The target was a MarR family transcriptional regulator from Bacillales. Its binding site was an extended, mostly helical surface, rich in hydrophobic side chains with charged ones scattered among them.

Target sequence: MKEYLKVIEQIYETFDQFKILVAQEVKEAQQLESFALTPQQEMMMVYIIRNQPVTSNDIAAYLNISKSAVSQVIPKLEEKKMINRQVNPSNRREIYITLGPRGQEYLQLLNHIDELLVRKYYSKVKLEELRDVLAILNKIVE

The starting design was a 64-residue minibinder with two helices: MHYFELLKMIDRVKSLAKRLLDLYKELEENPENAEEIEKEIEETAKELIQAIFDFAVFMAENGQ

Here is the predicted structure of the unmutated complex.
Amino acid sequence: MKEYLKVIEQIYETFDQFKILVAQEVKEAQQLESFALTPQQEMMMVYIIRNQPVTSNDIAAYLNISKSAVSQVIPKLEEKKMINRQVNPSNRREIYITLGPRGQEYLQLLNHIDELLVRKYYSKVKLEELRDVLAILNKIVE
Amino acid sequence: MHYFELLKMIDRVKSLAKRLLDLYKELEENPENAEEIEKEIEETAKELIQAIFDFAVFMAENGQ
């Protein structure tokens, strides 16, 4: 029991240490903080990046928040040039949201971070090591 | 855009590990509720191992 709890504590500490290392890599890039986005704004930007062109209704449904909450944030993102709003020429009541010029810079930074993480950390995990984890899971289901 | 997914997976593992430690402490302090707490321990341990596996798969898949 005492040894088992020590292992659980070590799992927590190892993942906490890994999070610190990843945060240091992002800080050394020194560009992500310059966008000054809240966590909600980051989630909106990621959704827009993946799915553009989108509507405010699409964003509200994805984030499970009210359309009025989205409508309060969209002008702030547009003012920062993170997004553009465009009227659908086939339906003037419909407003599409796409990446703006600074939104493109944000996307390029996220891609750079992903490439750095691949080089430094993701490539360290090997297929043989996954088999060890799977063996543990198989014991549990018995 | 795997950075934010990575952070979520790390936080999931940490949260489950912490909850499991707290449940063992609760079991020691509340033996009258042992059966209920032991059920929660079992479920949390299964979730923790699954979350670690999901993290390892994520790392291996994106390290290609």

All structures and outcomes described here were computed predictions, and none was measured experimentally.

The first design introduced Leu6Ser/Leu48Met/Ile52Met/Phe58Tyr into the binder. Leu6 had packed against target Phe18, Val22 and Tyr122, Ile52 against target Ile11, and Phe58 against target Tyr122, while Leu48 grazed target Ile8. Predicted binding worsened greatly. No reliable pose emerged, but placing a small polar serine among hydrophobic side chains was a plausible cause.

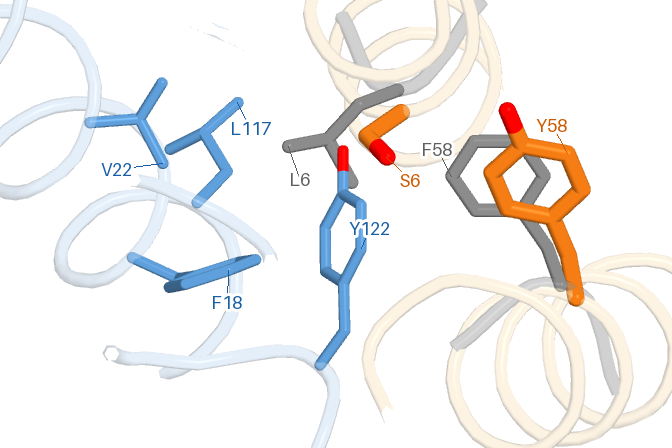
Leu6Ser and Phe58Tyr are laid onto the parent pose near target Phe18, Val22 and Tyr122, with old side chains gray, new ones orange and target residues blue. These views use one predicted model apiece and draw its polar contacts as dashes; the discussion ignores those that don't recur across predictions.

The next design was Phe4Met/Lys14Ser/Phe53Val/Ala56Val. Phe4 had touched target Val46 and Leu110. Lys14 lay against target Tyr12 and Phe15 and formed a salt bridge with Asp16, close to the like charge of Lys19. On the second helix, Phe53 met target Val133, Leu134 and Leu137, while Ala56 scarcely reached the target. Predicted affinity increased, and this became the parent sequence, the basis for further substitutions. Met4 kept the same partners, Ser14 shed both charge interactions, Val53 retained target Leu134 and Leu137, and Val56 engaged target Leu130 and Leu134. Redistributing bulk along the second helix may have improved the fit, although no substitution was tested alone.

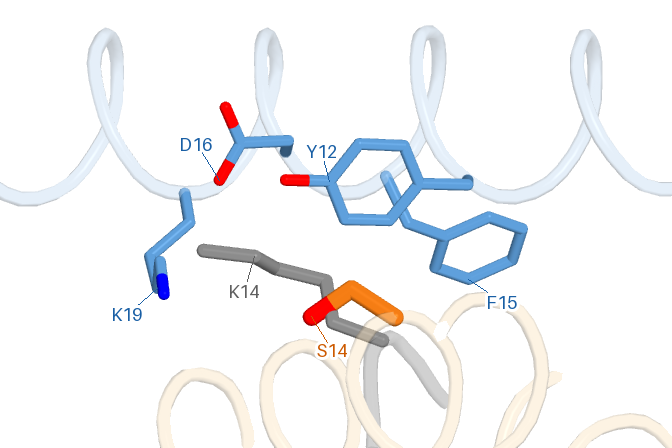
Lys14Ser is shown with target Tyr12, Phe15, Asp16 and Lys19.

In Tyr3Ala/Lys18Trp/Tyr24Val/Asn62Phe, the original Tyr3 had nestled among target Val26, Leu110, Ile113 and Leu117. Lys18 touched target Tyr12, Tyr24 covered target Met1, Tyr4 and Leu5, and Asn62 was peripheral. The model suggested that these substitutions severely hindered recognition. Ala3 kept only its backbone hydrogen bond to target Asp114, and Val24 reached only target Leu5. New packing by Phe62 apparently could not compensate for the missing rings.

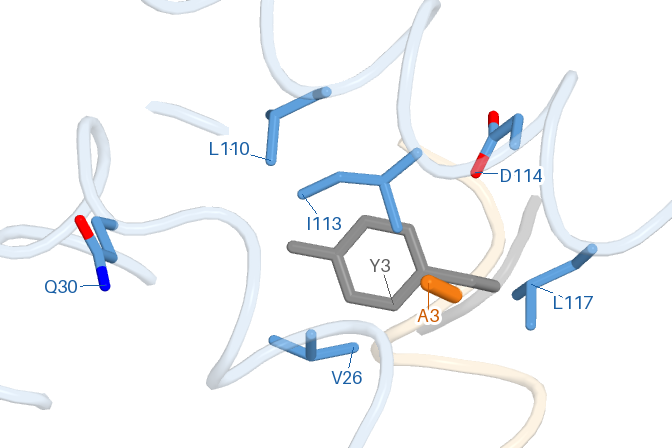
Tyr3Ala is shown with target Val26, Leu110, Ile113, Asp114 and Leu117.

His2Asn/Met59Ile altered both ends of the binder. His2 had rested on target Asp114 and hydrogen-bonded to it through the backbone, while Met59 touched target Tyr122 and Leu130. The pair was predicted to favor complex formation and joined the parent sequence. Both new residues kept the same partners, so the contacts did not explain the gain.

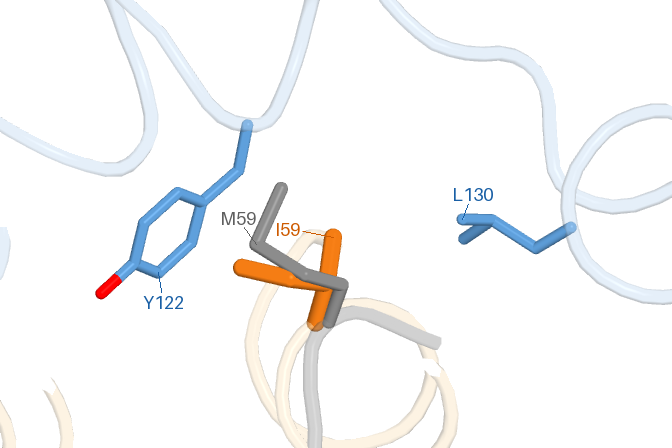
Met59Ile is shown with target Tyr122 and Leu130.

Lys18Trp/Tyr24Trp changed the first helix where it met target Tyr12 and, farther along, target Met1 and Leu5. Modelled binding suffered badly. The tryptophans preserved those contacts, but the second helix lost packing against target Leu134 and Leu137, suggesting that the large rings shifted the binder.

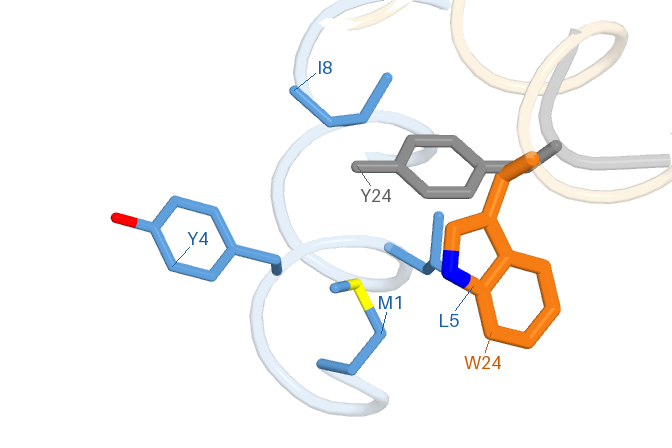
Tyr24Trp is shown with target Met1, Tyr4, Leu5 and Ile8.

Next came Ala17Tyr/Leu20Met/Ile49Thr/Ile59Met. Ala17 had faced target Tyr12 and Leu20 target Ile8. Ile49 lay against target Leu137, Ile140 and Val141, and Ile59 against target Tyr122 and Leu130. Predicted binding went down sharply. Tyr17 added contacts and Met59 kept its partners, but Met20 had no steady contact and Thr49 lost target Ile140. Crowding at position 17 or poorer hydrophobic packing at 20 and 49 could have been responsible.

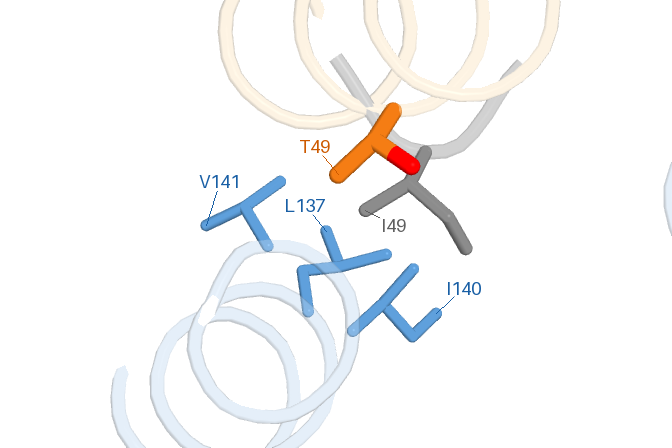
Ile49Thr is shown with target Leu137, Ile140 and Val141.

Met1Leu/Leu21Gln replaced the binder's Met1, which had touched target Ile49, Arg50 and Leu110, and its Leu21, which had touched target Ile8 and Glu9. Computed binding worsened greatly. Leu1 lost target Leu110 and a backbone hydrogen bond to target Arg50, while Gln21 retained only target Ile8. Branched leucine may have lacked methionine's reach, and polar glutamine was probably a poorer partner for isoleucine.

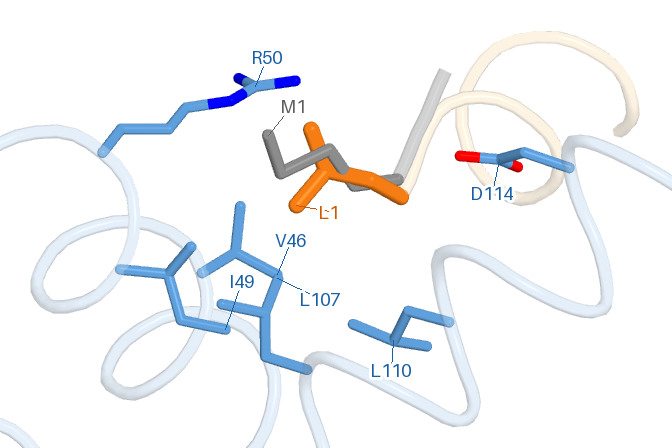
Met1Leu is shown with target Ile49, Arg50, Leu110 and Asp114.

In Leu7Trp/Val13Met, the old side chains had contacted target Val22 and Phe15, respectively. Predicted affinity fell far below that of the parent sequence. Trp7 additionally reached target Lys19 and Ala23, but binder Leu6, Ile49 and Ile52 each lost packing. Extra bulk here may have wedged the surfaces apart elsewhere.

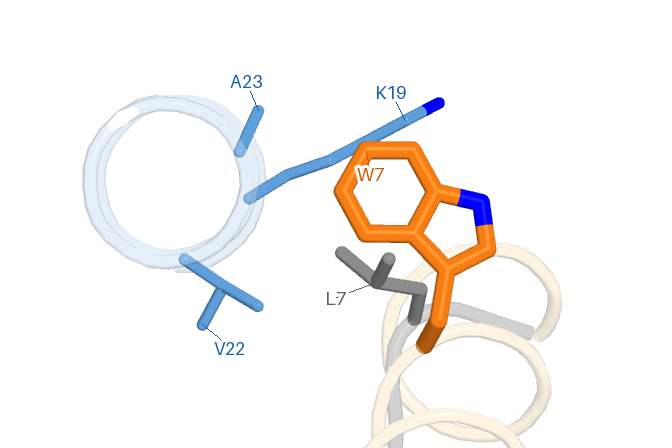
Leu7Trp is shown with target Lys19, Val22 and Ala23.

Leu6Phe/Tyr24Phe/Val53Phe/Gly63Ser followed. Leu6 had sat among target Phe18, Val22 and Tyr122, Tyr24 by target Met1 and Leu5, and Val53 by target Leu134 and Leu137. Gly63, in the terminal loop, brushed target Val118 and Tyr122. The model suggested that recognition was strongly hindered. Each phenylalanine kept its predecessor's partners, leaving no clear explanation in the contacts, although rings at 6 and 53 may have fitted less comfortably.

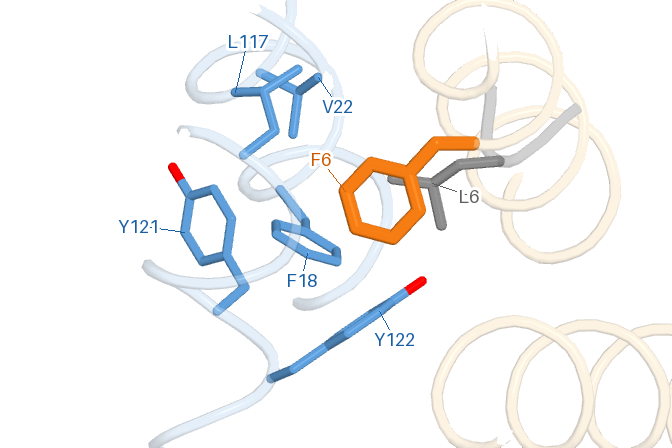
Leu6Phe is shown with target Phe18, Val22 and Tyr122.

Asn2His/Ile10Tyr/Asp11Glu/Asn62Glu involved the packing of Ile10 against target Phe15, Phe18 and Lys19, and the salt bridge from Asp11 to that lysine. Asn2 and Asn62 had touched target Asp114 and Tyr122, respectively. The combination was predicted to disfavor complex formation heavily. The binder could not be placed with confidence, perhaps because tyrosine overfilled the space at position 10.

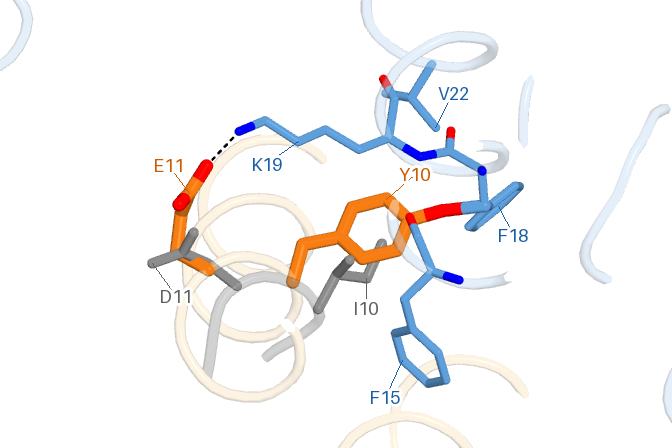
Ile10Tyr and Asp11Glu are shown with target Phe15, Phe18, Lys19 and Val22.

Asn2His/Tyr24Phe/Val53Phe/Gly63Ser revisited Asn2 beside target Asp114, Tyr24 beside target Met1 and Leu5, Val53 beside target Leu134 and Leu137, and the peripheral Gly63. Modelled binding suffered. These positions kept their partners, but binder Ile49 lost target Leu137. The decline was milder than in the related design containing Leu6Phe, which suggested that a ring at position 6 carried its own cost.

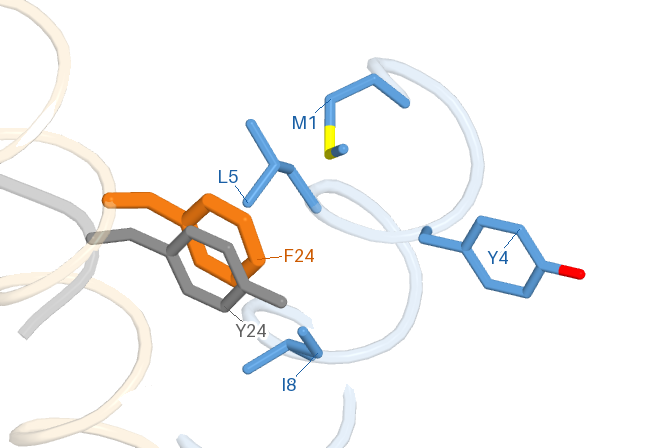
Tyr24Phe is shown with target Met1, Tyr4, Leu5 and Ile8.

In Val13Tyr/Tyr24Met/Phe58Trp/Gly63Tyr, Val13 had rested on target Phe15 and Tyr24 on the target's amino terminus, while Phe58 and Gly63 skimmed target Tyr122. Predicted binding dropped steeply. No dependable pose was obtained, so crowding by the enlarged side chains remained a conjecture.

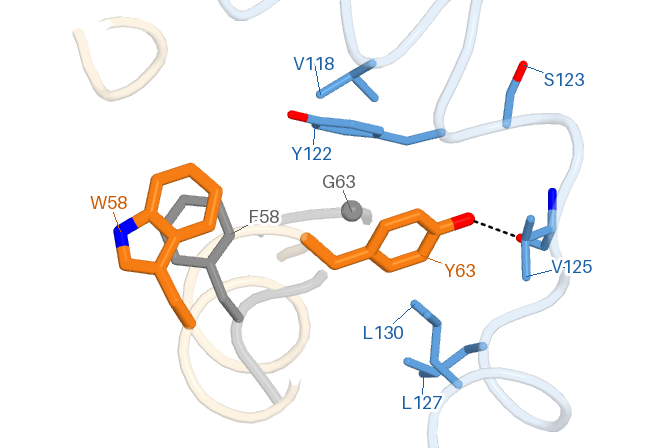
Gly63Tyr and Phe58Trp are shown with target Val118, Tyr122, Val125 and Leu130.

Val13Trp/Val53Trp/Val56Met/Gly63Met replaced the loop glycine and three valines. Val13 had contacted target Phe15, and Val53 and Val56 together covered target Leu130, Leu134 and Leu137. Computed binding worsened greatly, again without a credible pose. The closely packed helices probably had too little room for such large replacements.

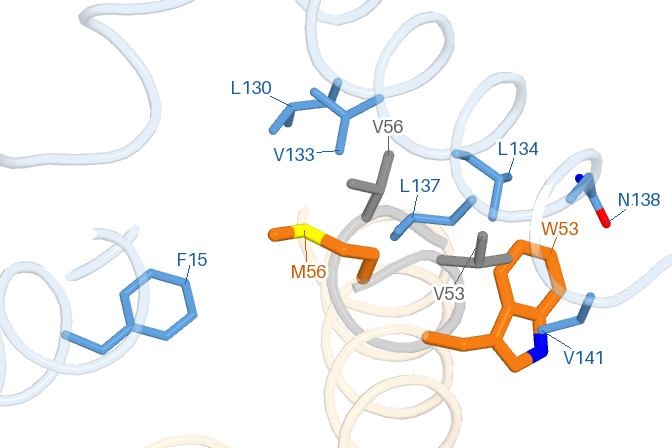
Val56Met and Val53Trp are shown with target Leu130, Val133, Leu134 and Leu137.

Tyr24Phe/Gly63Ser changed only the ring against target Met1 and Leu5 and the glycine near target Val118 and Tyr122. Predicted affinity roughly matched that of the parent sequence, which was retained. Local contacts persisted, so the tyrosine hydroxyl appeared dispensable. By comparison, the loss with Asn2His/Tyr24Phe/Val53Phe/Gly63Ser probably arose from Asn2His, Val53Phe or both.

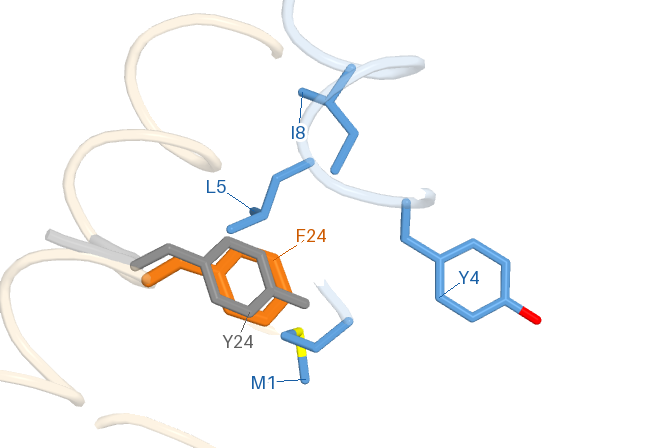
Tyr24Phe is shown with target Met1, Tyr4, Leu5 and Ile8.

Tyr3Arg/Asp11Asn replaced the ring lying among target Val26, Leu110, Ile113 and Leu117 and the carboxylate paired with target Lys19. The model suggested severely hindered recognition and gave no reliable pose. Introducing a charge into a hydrophobic patch and removing a salt bridge could both have contributed.

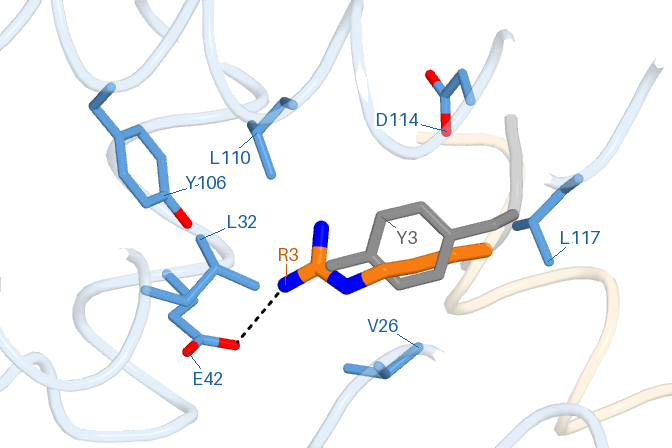
Tyr3Arg is shown with target Val26, Leu110, Asp114 and Leu117.

In Asn2Phe/Ile10Ser/Tyr24Phe/Asn62Val, Ile10 had packed against target Phe15, Phe18 and Lys19. The asparagines had touched target Asp114 and Tyr122, and Tyr24 target Met1 and Leu5. Complex formation was predicted to be strongly disfavored. Ser10 hydrogen-bonded to the backbone of target Phe15 but packed only against Phe18. Phe2 spread onto target Leu117 and Val118, while binder Met1 lost its hydrogen bond to target Asp114. Reduced burial at position 10 and a displaced binder amino terminus were plausible causes.

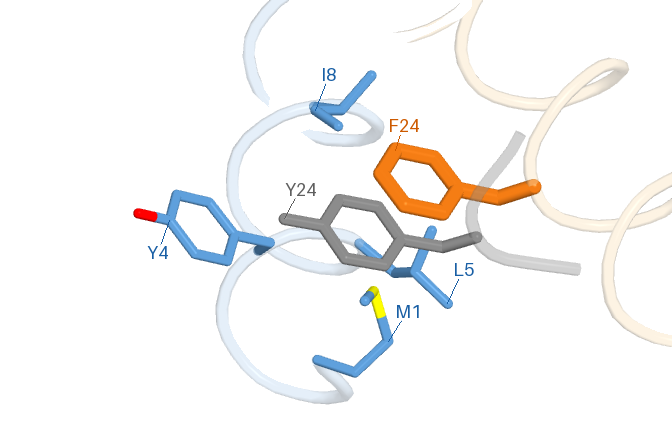
Tyr24Phe is shown with target Met1, Tyr4, Leu5 and Ile8.

Ser14Lys/Asn62Val altered residues that had touched target Tyr12 and Tyr122, respectively. Modelled binding was essentially unaffected, and the parent sequence was kept. Val62 still met target Tyr122, and Lys14 regained its salt bridge to target Asp16, possibly offset by repulsion from target Lys19. Lys14Ser therefore seemed unlikely to have driven the earlier gain.

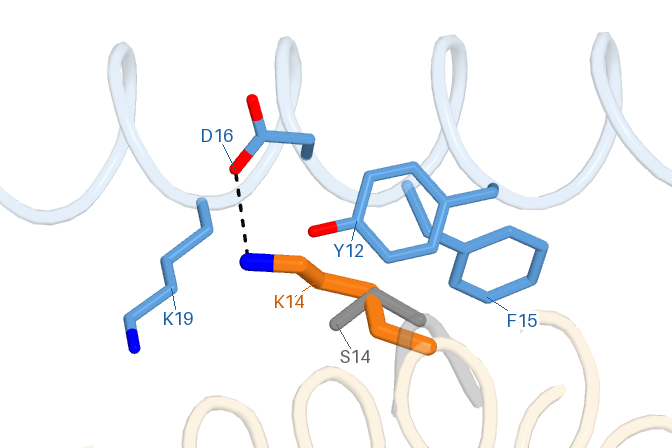
Ser14Lys is shown with target Tyr12, Phe15, Asp16 and Lys19.

Asn2Gln/Tyr24Leu lengthened the amide beside target Asp114 and replaced the ring against target Met1 and Leu5. Predicted binding went down. Gln2 preserved its contacts, but Leu24 no longer reached target Met1, suggesting that an aromatic ring spanned this patch better.

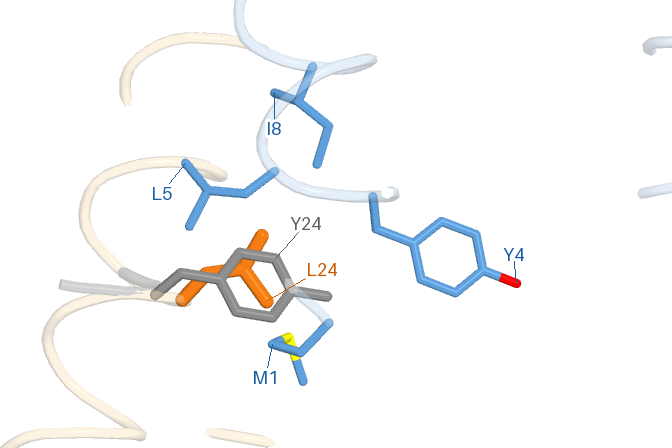
Tyr24Leu is shown with target Met1, Tyr4, Leu5 and Ile8.

The best design overall carried His2Asn/Phe4Met/Lys14Ser/Phe53Val/Ala56Val/Met59Ile and was predicted to bind far better than the starting design, with a confidently modelled interface.

Final sequence: MNYMELLKMIDRVSSLAKRLLDLYKELEENPENAEEIEKEIEETAKELIQAIVDFVVFIAENGQ

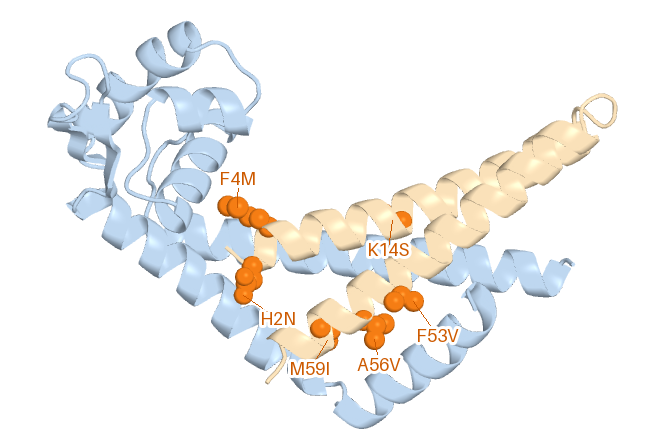
The whole final complex is shown with the target pale blue, the binder pale orange and side chains that differ from the start as orange spheres.

For this target, the predictions favored a long hydrophobic face built from closely fitted side chains. At the binder's amino terminus, that meant methionine at 1, tyrosine at 3 and backbone hydrogen bonds to target Asp114. Along the first helix, aliphatic residues at 6, 7, 10 and 13 covered target Phe15, Phe18 and Val22, and Asp11 paired with target Lys19. Leucines at 20 and 21 met target Ile8, and either tyrosine or phenylalanine served at 24. On the second helix, the preferred design set compact, branched Ile49, Ile52, Val53, Val56 and Ile59 against the target's carboxy-terminal helices, with Phe55 against target Phe15 and Phe18. Binder Asn2 and Met4 belonged to favorable combinations, but their separate contributions were unresolved.

Binder positions 14, 62 and 63 appeared to tolerate some change. Elsewhere, the predictions disfavored combinations that put large rings at 6, 7, 10, 13 or 53, removed the ring at 3 or 24, or replaced hydrophobic contacts with polar ones, even when new contacts formed.